The surface covered by this nanobody was made mostly of beta strands, with a short stretch of loop, and it mixed aromatic and aliphatic side chains with lysines and glutamates. It belonged to the target, a DUF1830 domain-containing protein from Hyellaceae. All structures and outcomes here were computed rather than measured, so real binding may differ.

Target sequence: MSAAPPIPQATSAILCHYDNSTPTKQLVRLVNSDRSSWEKTLFPEQKISFPEIPEGRLEIYLERKGKRVLEKVVYCYALKASN

Starting nanobody: QVKLEESGGGLVQAGGSLRLSCAASGSTSSIYIMGWFRQAPGKEREFVADINFRIGYTYYADSVKGRFTIYRDNYKNTVYLQMNSLKPEDTAVYYCNANLGGFSSEYWGQGTQVTVSS

In silico complex, binder last:
């Protein structure tokens, strides 16, 4: 019988969901402790799901005049799947 | 590096069906998401559907929901797009896309033409 790993952790990863509900492409960067884990371009209507600790954050960039511009930051605790 | 090769495009009458395939080759063990986009003449490329390899979730654009199904082969690095109830508005070049975990690890295929005649 395989054992479950019931290890309680204060900073355990949660399943996060983010969608680009705008009409423009977004560059999305996942950042944790000032380190970027990944980045992805999200087209309009595109969604992404990822595990991350609640203290992580998404940085949302738009392209303006050929340059990447940070538009907003969303913390991962605000992206937890509703259940 | 990852290379993506689309196939399965062609000409089909409205109401018909097609299945697109995208085979990934190269350093494929870290693929995180694969999906499909499309671009009609004179329009911007738009999202169609994708599948998250790590959690198995699929997502669809509203315009194709209920008609298109994305799925992967369990033992291949191949993703399929089953397109049913096709409409002339679905006419476009369809592009496969793969995202690996990490920075700037996104790859595109060269596209396959789908033409839906009325």
């Amino acid at each position: 019988m395989s054992a479950a790993p019931p290890i309680p952790q204060a900073t355990s990863a949660i399943l996060c969901h983010y969608d680009n509900s705008t009409p423009t492409k977004q560059l999305v960067r996942l950042v944790n402790s000032d380190r970027s884990s990944w980045e992805k371009t999200l087209f309009p209507e595109q969604k992404i799901s990822f595990p991350e600790i609640p203290e992580g954050r998404l940085e949302i960039y738009l392209e303006r005049k050929g340059k990447r511009v940070l538009e907003k930051v969303v913390y991962c605790y605000a992206l937890k799947a509703s259940n | 590096q990852v290379k993506l090769e689309e196939s399965g495009g062609g000409l089909v009458q409205a109401g018909g069906s097609l299945r697109l395939s995208c085979a990934a080759s190269g350093s494929t063990s870290s693929i995180y998401i694969m999906g499909w986009f499309r671009q009609a003449p004179g329009k911007e490329r738009e999202f169609v559907a994708d599948i998250n390899f790590r959690i198995g979730y699929t997502y669809y654009a509203d315009s194709v929901k209920g008609r298109f199904t994305i799925y992967r082969d369990n033992y291949k690095n191949t993703v399929y797009l089953q397109m049913n109830s096709l409409k002339p508005e679905d006419t476009a070049v369809y592009y496969c896309n793969a995202n690996l975990g990490g920075f700037s690890s996104e790859y595109w295929g060269q596209g396959t033409q789908v033409t839906v005649s009325s």

Numbering runs sequentially along each chain and follows no antibody scheme. At the start, the binder's CDR1 loop lay against target K40, I48 and S49, CDR2 against L15, H17, Q46, K47 and S49, and CDR3 along the stretch from S36 to K40. Its framework covered target F43, E45 and Q46. Each mutant was made from the running best, initially the starting nanobody, and compared with it.

## Mutant 1: position 102

The predicted binding call for G to V at position 102 was a large loss. In CDR3, G102 had only grazed target S37, W38 and E39, and the valine form could not be placed with confidence. Glycine may have allowed a close approach or a backbone turn that a branched side chain hindered.

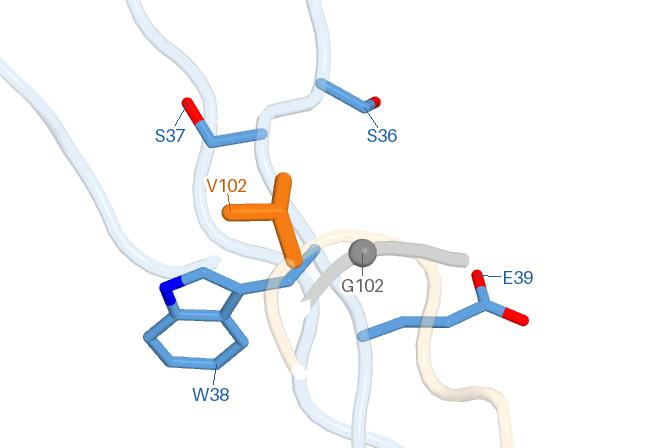
G to V at position 102, overlaid on the earlier pose, with the old residue gray, the new one orange and target S36 to E39 blue. Throughout, dashed lines are the polar contacts of just the one model drawn; the discussion ignores those that don't recur across predictions.

## Mutant 2: position 99

It seemed that N to E at position 99 left predicted affinity much lower. N99, in CDR3, had rested against target K40, whereas the mutant had no reliable binding arrangement. An acid beside a lysine is usually attractive, so glutamate's extra length may have been the difficulty.

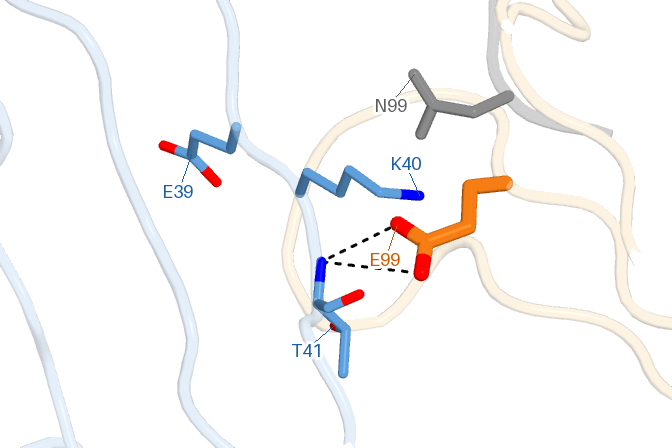
N to E at position 99, with target E39, K40 and T41.

## Mutant 3: position 103

The form with F to H at position 103 performed far worse than the running best in the prediction. This CDR3 phenylalanine had lain across target S36, W38 and E39. With histidine the binder's placement became uncertain, perhaps because a smaller, more polar ring covered that patch poorly.

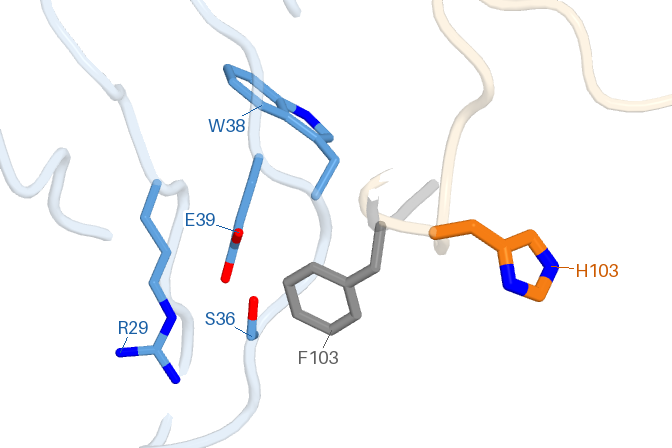
F to H at position 103, with target R29, S36, W38 and E39.

## Mutant 4: position 59

As modelled, Y to D at position 59 rendered the binder far less potent. Y59, in CDR2, had leaned on target K47 and hydrogen-bonded to S49, and no convincing complex emerged without it. Although aspartate complements lysine in charge, it probably lacked the reach and surface to do either job.

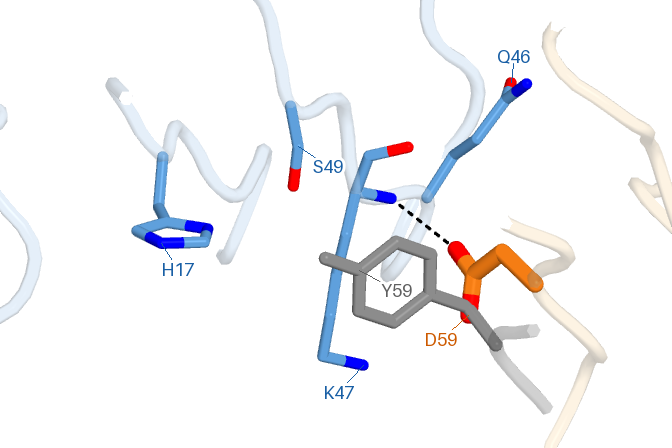
Y to D at position 59, with target H17, Q46, K47 and S49.

## Mutant 5: position 55

There was reason to expect that I to E at position 55 made binding much weaker. I55, in CDR2, had sat against target S49, and the mutant found no dependable fit. Partly burying a carboxylate without a positive partner is costly, which may explain the result.

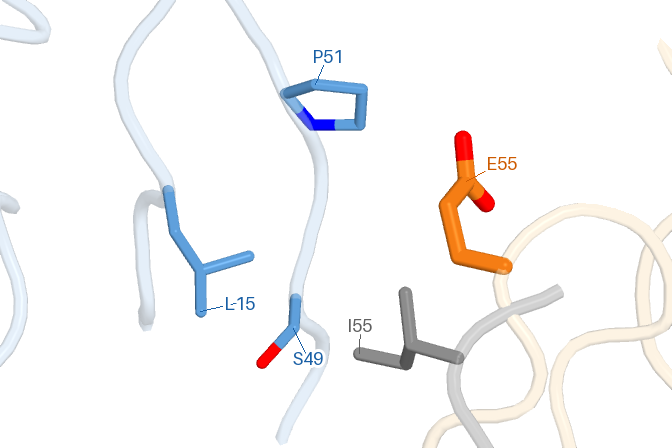
I to E at position 55, with target L15, S49 and P51.

## Mutant 6: position 55

The binder with I to G at position 55 was a far weaker predicted hit than the running best. Glycine removed the side chain that had touched target S49, and the docking became doubtful. Since both adding charge and removing bulk fared badly, isoleucine's nonpolar surface probably mattered.

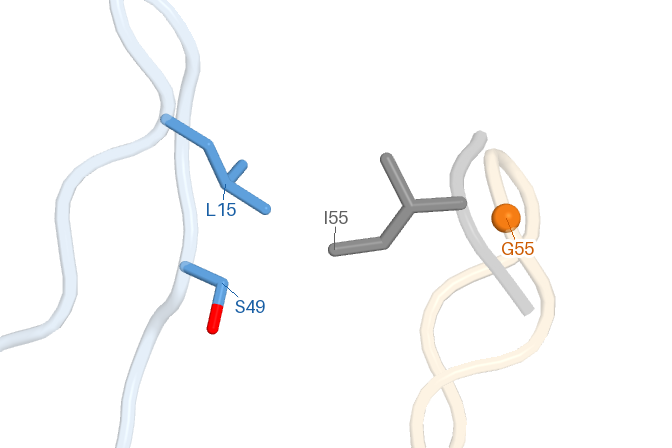
I to G at position 55, overlaid on the earlier pose, with target L15 and S49.

## Mutant 7: position 32

For Y to V at position 32, the computed binding call was a heavy loss. This CDR1 tyrosine had contacted target I48 and hydrogen-bonded to the backbone of S49. The mutant could not be positioned reliably, suggesting that valine, though hydrophobic, was too short to stand in for the ring.

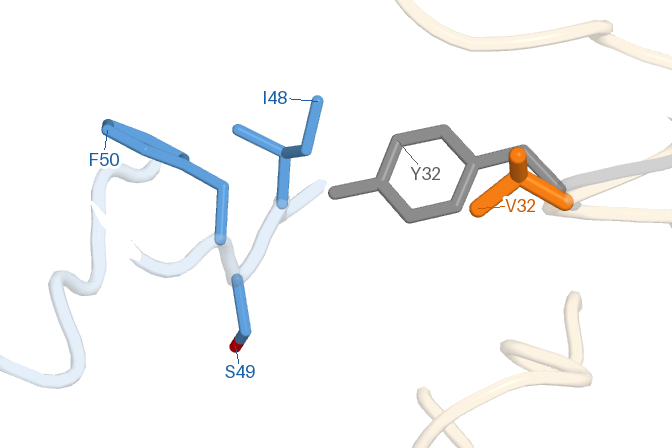
Y to V at position 32, overlaid on the earlier pose, with target I48, S49 and F50.

## Mutant 8: position 99

It appeared that N to D at position 99 left predicted affinity higher. Where asparagine had simply touched target K40, aspartate formed a salt bridge with it. Aspartate adds a charge while keeping nearly the same shape, so the contrast with glutamate suggested that the charge helped only at this shorter reach. The edit was carried forward into the new running best.

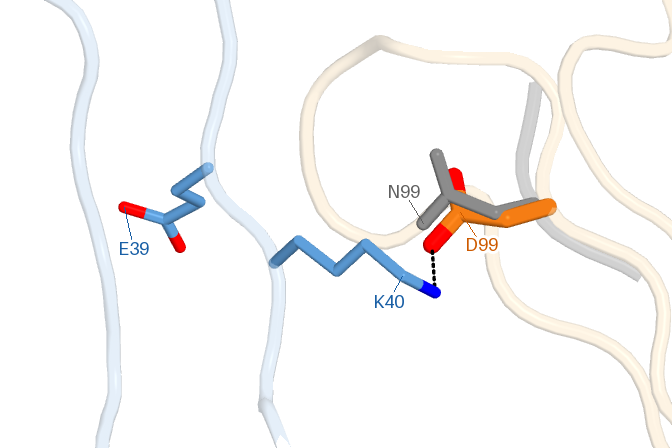
N to D at position 99, with target E39 and K40.

## Mutant 9: position 102

With G to F at position 102, the nanobody was predicted to perform far worse than the running best. In the design carrying D99, binder G102 had made a backbone-to-backbone hydrogen bond with target E39. Phenylalanine left no trustworthy complex, possibly because its bulk kept the two main chains apart.

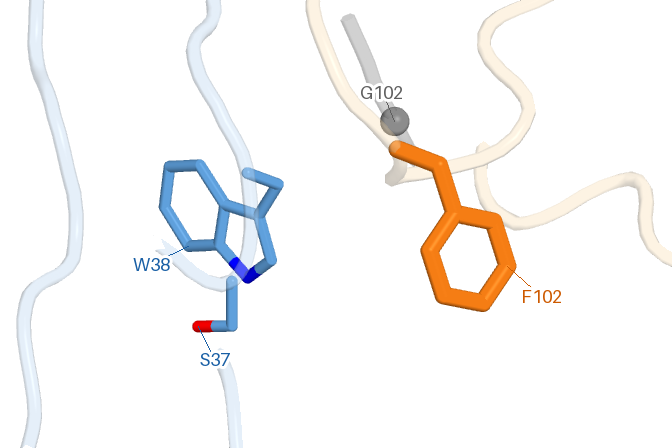
G to F at position 102, with target S37 and W38.

## Mutant 10: position 50

The edit of D to E at position 50 was expected to render the binder much less potent. D50, in CDR2, had hydrogen-bonded to target Q46, and the mutant's binding mode was unresolved. The charge was unchanged, so the added methylene may have pushed the carboxylate out of position.

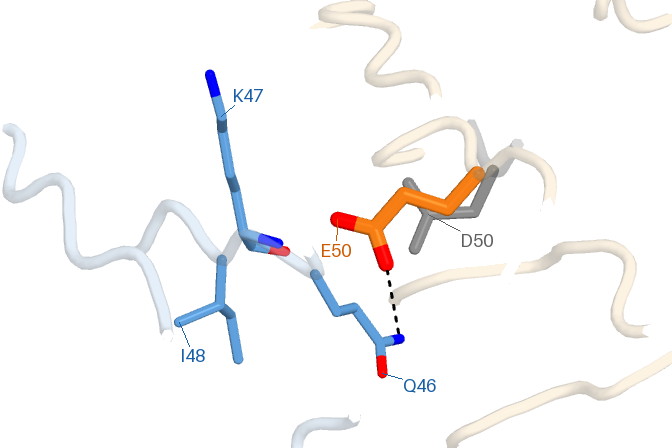
D to E at position 50, with target Q46, K47 and I48.

## Mutant 11: position 59

There were grounds to expect much weaker binding from Y to E at position 59. Tyrosine's contacts with target K47 and S49 gave way to an uncertain placement. Glutamate reaches further than aspartate yet also fared badly, implying that a possible charge pair with the lysine was no substitute for the ring and its hydroxyl.

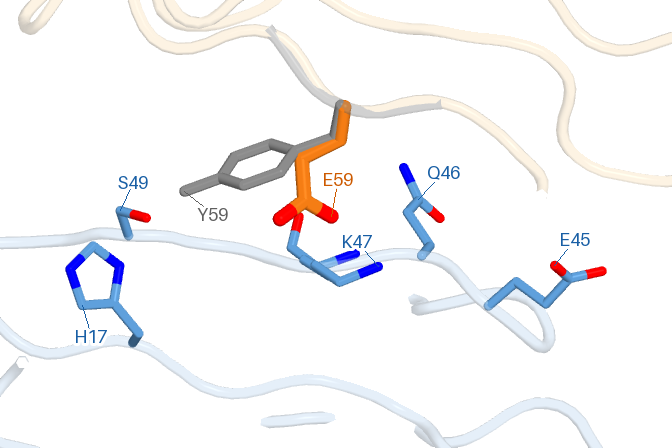
Y to E at position 59, overlaid on the earlier pose, with target H17, K47 and S49.

## Mutant 12: position 103

With F to G at position 103, the binder was modelled as a much weaker hit than the running best. The ring had spanned target S36 through E39, and without it no clear fit emerged. Together with the histidine result, this pointed to a need for a large nonpolar side chain, though glycine may also have loosened the loop.

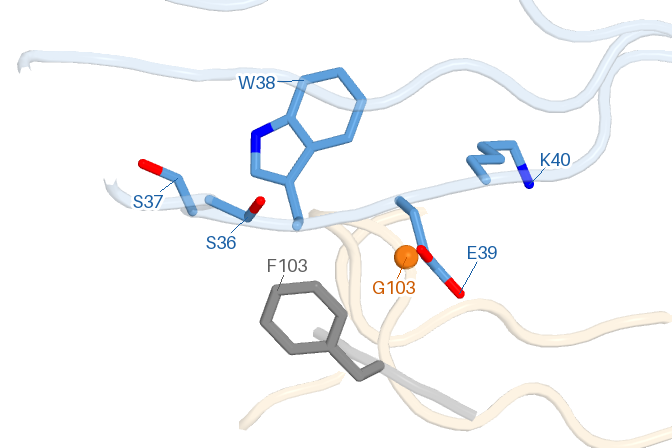
F to G at position 103, overlaid on the earlier pose, with target S36 to K40.

## Mutant 13: position 50

The modelled binding call for D to I at position 50 was a steep loss. Isoleucine's side chain could not replace the hydrogen bond to target Q46, and the complex was poorly defined. Taken with the glutamate result, this suggested that the site needed both polarity and a short reach.

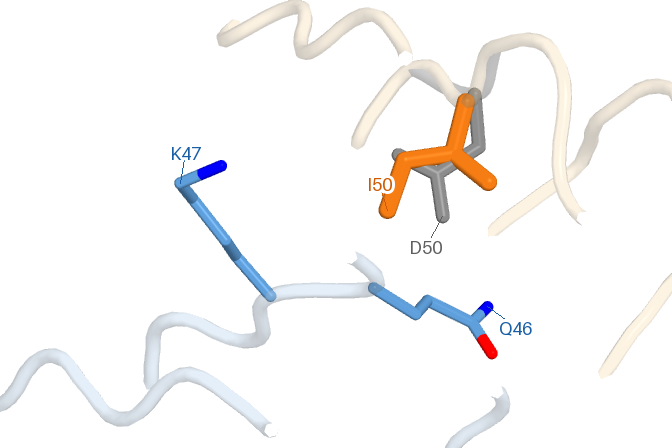
D to I at position 50, overlaid on the earlier pose, with target Q46 and K47.

## Mutant 14: position 57

The edit of Y to G at position 57 seemed to leave computed affinity far lower. This CDR2 tyrosine had covered target L15 and H17, and the mutant had no secure placement. Loss of that cover, a more flexible backbone, or both could have been responsible.

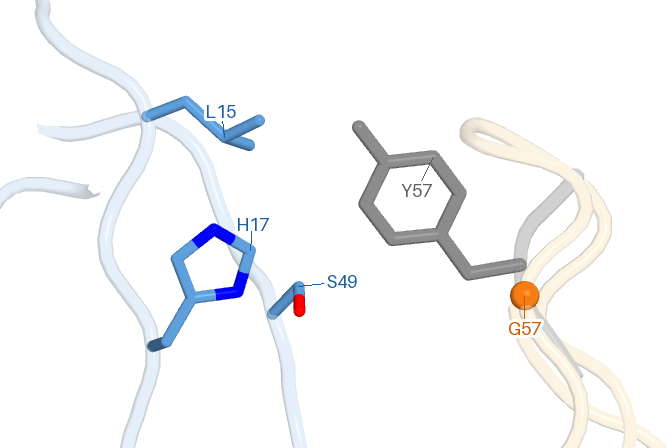
Y to G at position 57, with target L15, H17 and S49.

## Mutant 15: position 32

The form with Y to F at position 32 performed better than the running best in the prediction. Removing the hydroxyl gave up a hydrogen bond to the backbone of target S49, but the ring now nestled against target W38 and I48. Given the valine result, aromatic bulk probably mattered more here than the bond.

Elsewhere, binder Y59 gained a hydrogen bond to target H17 and contact with I48, while the backbone bond to target E39 passed from binder G102 to G101. Binder Y57 lost touch with target H17, as did binder F103 with target S36. The edit joined D99 in the running best.

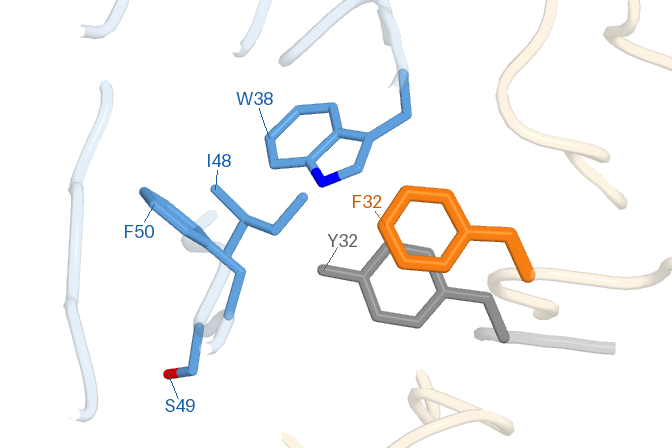
Y to F at position 32, with target W38, I48, S49 and F50.

## Mutant 16: position 54

By prediction, R to Y at position 54 rendered the binder far less potent. In CDR2, arginine had only brushed target W38. Tyrosine settled against target P51, and binder I55 gained contact with target L15. However, binder Y59 drew away from target I48, and binder G101 lost its backbone bond to target E39. The new local contacts may have come at the expense of more valuable ones elsewhere.

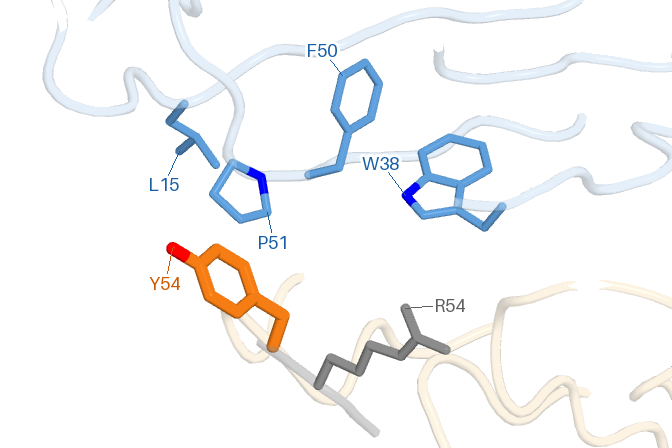
R to Y at position 54, with target L15, W38, F50 and P51.

## Mutant 17: position 102

There was cause to expect that G to E at position 102 made binding much weaker. The glycine had by now only skimmed target E39, yet the mutant yielded no credible arrangement. Repulsion between the glutamates was possible, but valine and phenylalanine had also fared badly, so a need for glycine's size or flexibility was the simpler inference.

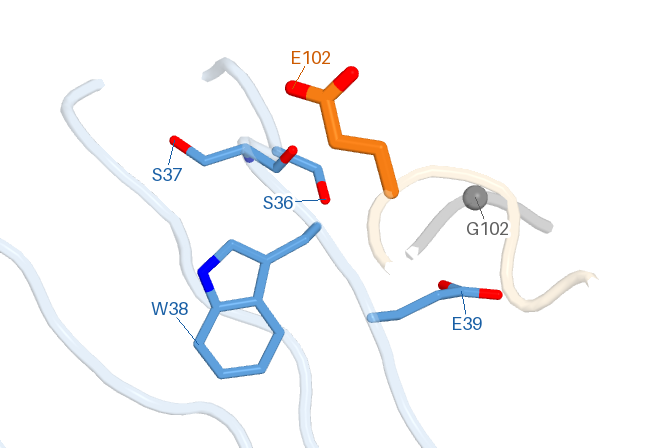
G to E at position 102, overlaid on the earlier pose, with target S36 to E39.

## Mutant 18: position 33

The binder with I to L at position 33 came out as a far weaker predicted hit than the running best. I33, in CDR1, had pressed against target K40 and I48, and the leucine form could not be docked with certainty. The two residues share size and hydrophobicity, so the fit may have depended on where the side chain branched.

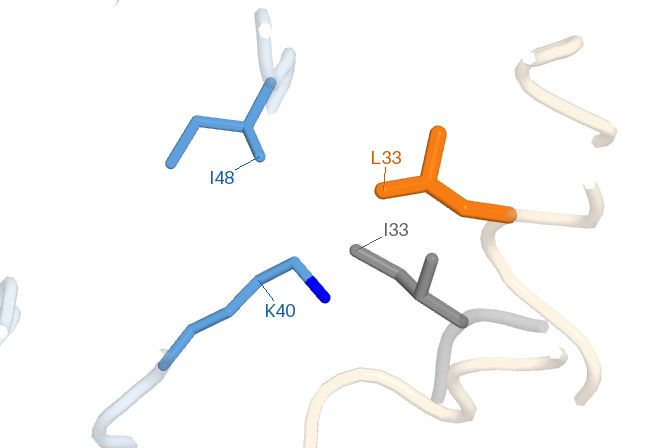
I to L at position 33, with target K40 and I48.

## The final design and what the target favored

The overall best was mutant 15, carrying N to D at position 99 and Y to F at position 32. It was predicted to bind far better than the starting nanobody, although confidence in its interface was only moderate.

Final nanobody: QVKLEESGGGLVQAGGSLRLSCAASGSTSSIFIMGWFRQAPGKEREFVADINFRIGYTYYADSVKGRFTIYRDNYKNTVYLQMNSLKPEDTAVYYCNADLGGFSSEYWGQGTQVTVSS

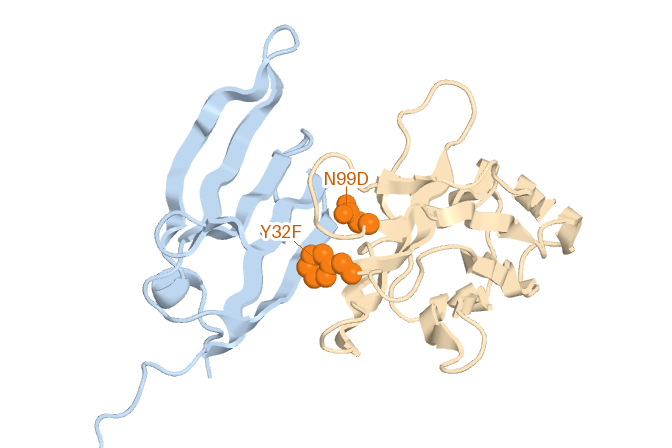
The whole final complex, with the target pale blue, the binder pale orange and the side chains that differ from the start as orange spheres.

The predictions favored a short acid at binder position 99 to pair with target K40, and a nonpolar aromatic ring at 32 against target W38 and I48. Around these, they preferred isoleucine at binder positions 33 and 55, aspartate at 50 to meet target Q46, tyrosine at 57 for target L15, and tyrosine at 59 for target H17 and K47 through S49. Beside target E39, they favored a backbone bond from CDR3, glycine at 102 and phenylalanine at 103. Binder F37 and W108 on target F43, along with binder F47, N52 and D62, also formed part of the interface but were never varied.

The predictions argued against shrinking the binder's aromatic side chains, placing longer acids at 50 or 99, introducing acids at 55 or 59, replacing glycine at 102, or putting tyrosine at 54. On this surface, they favored edits that adjusted charge or polarity while preserving a side chain's shape.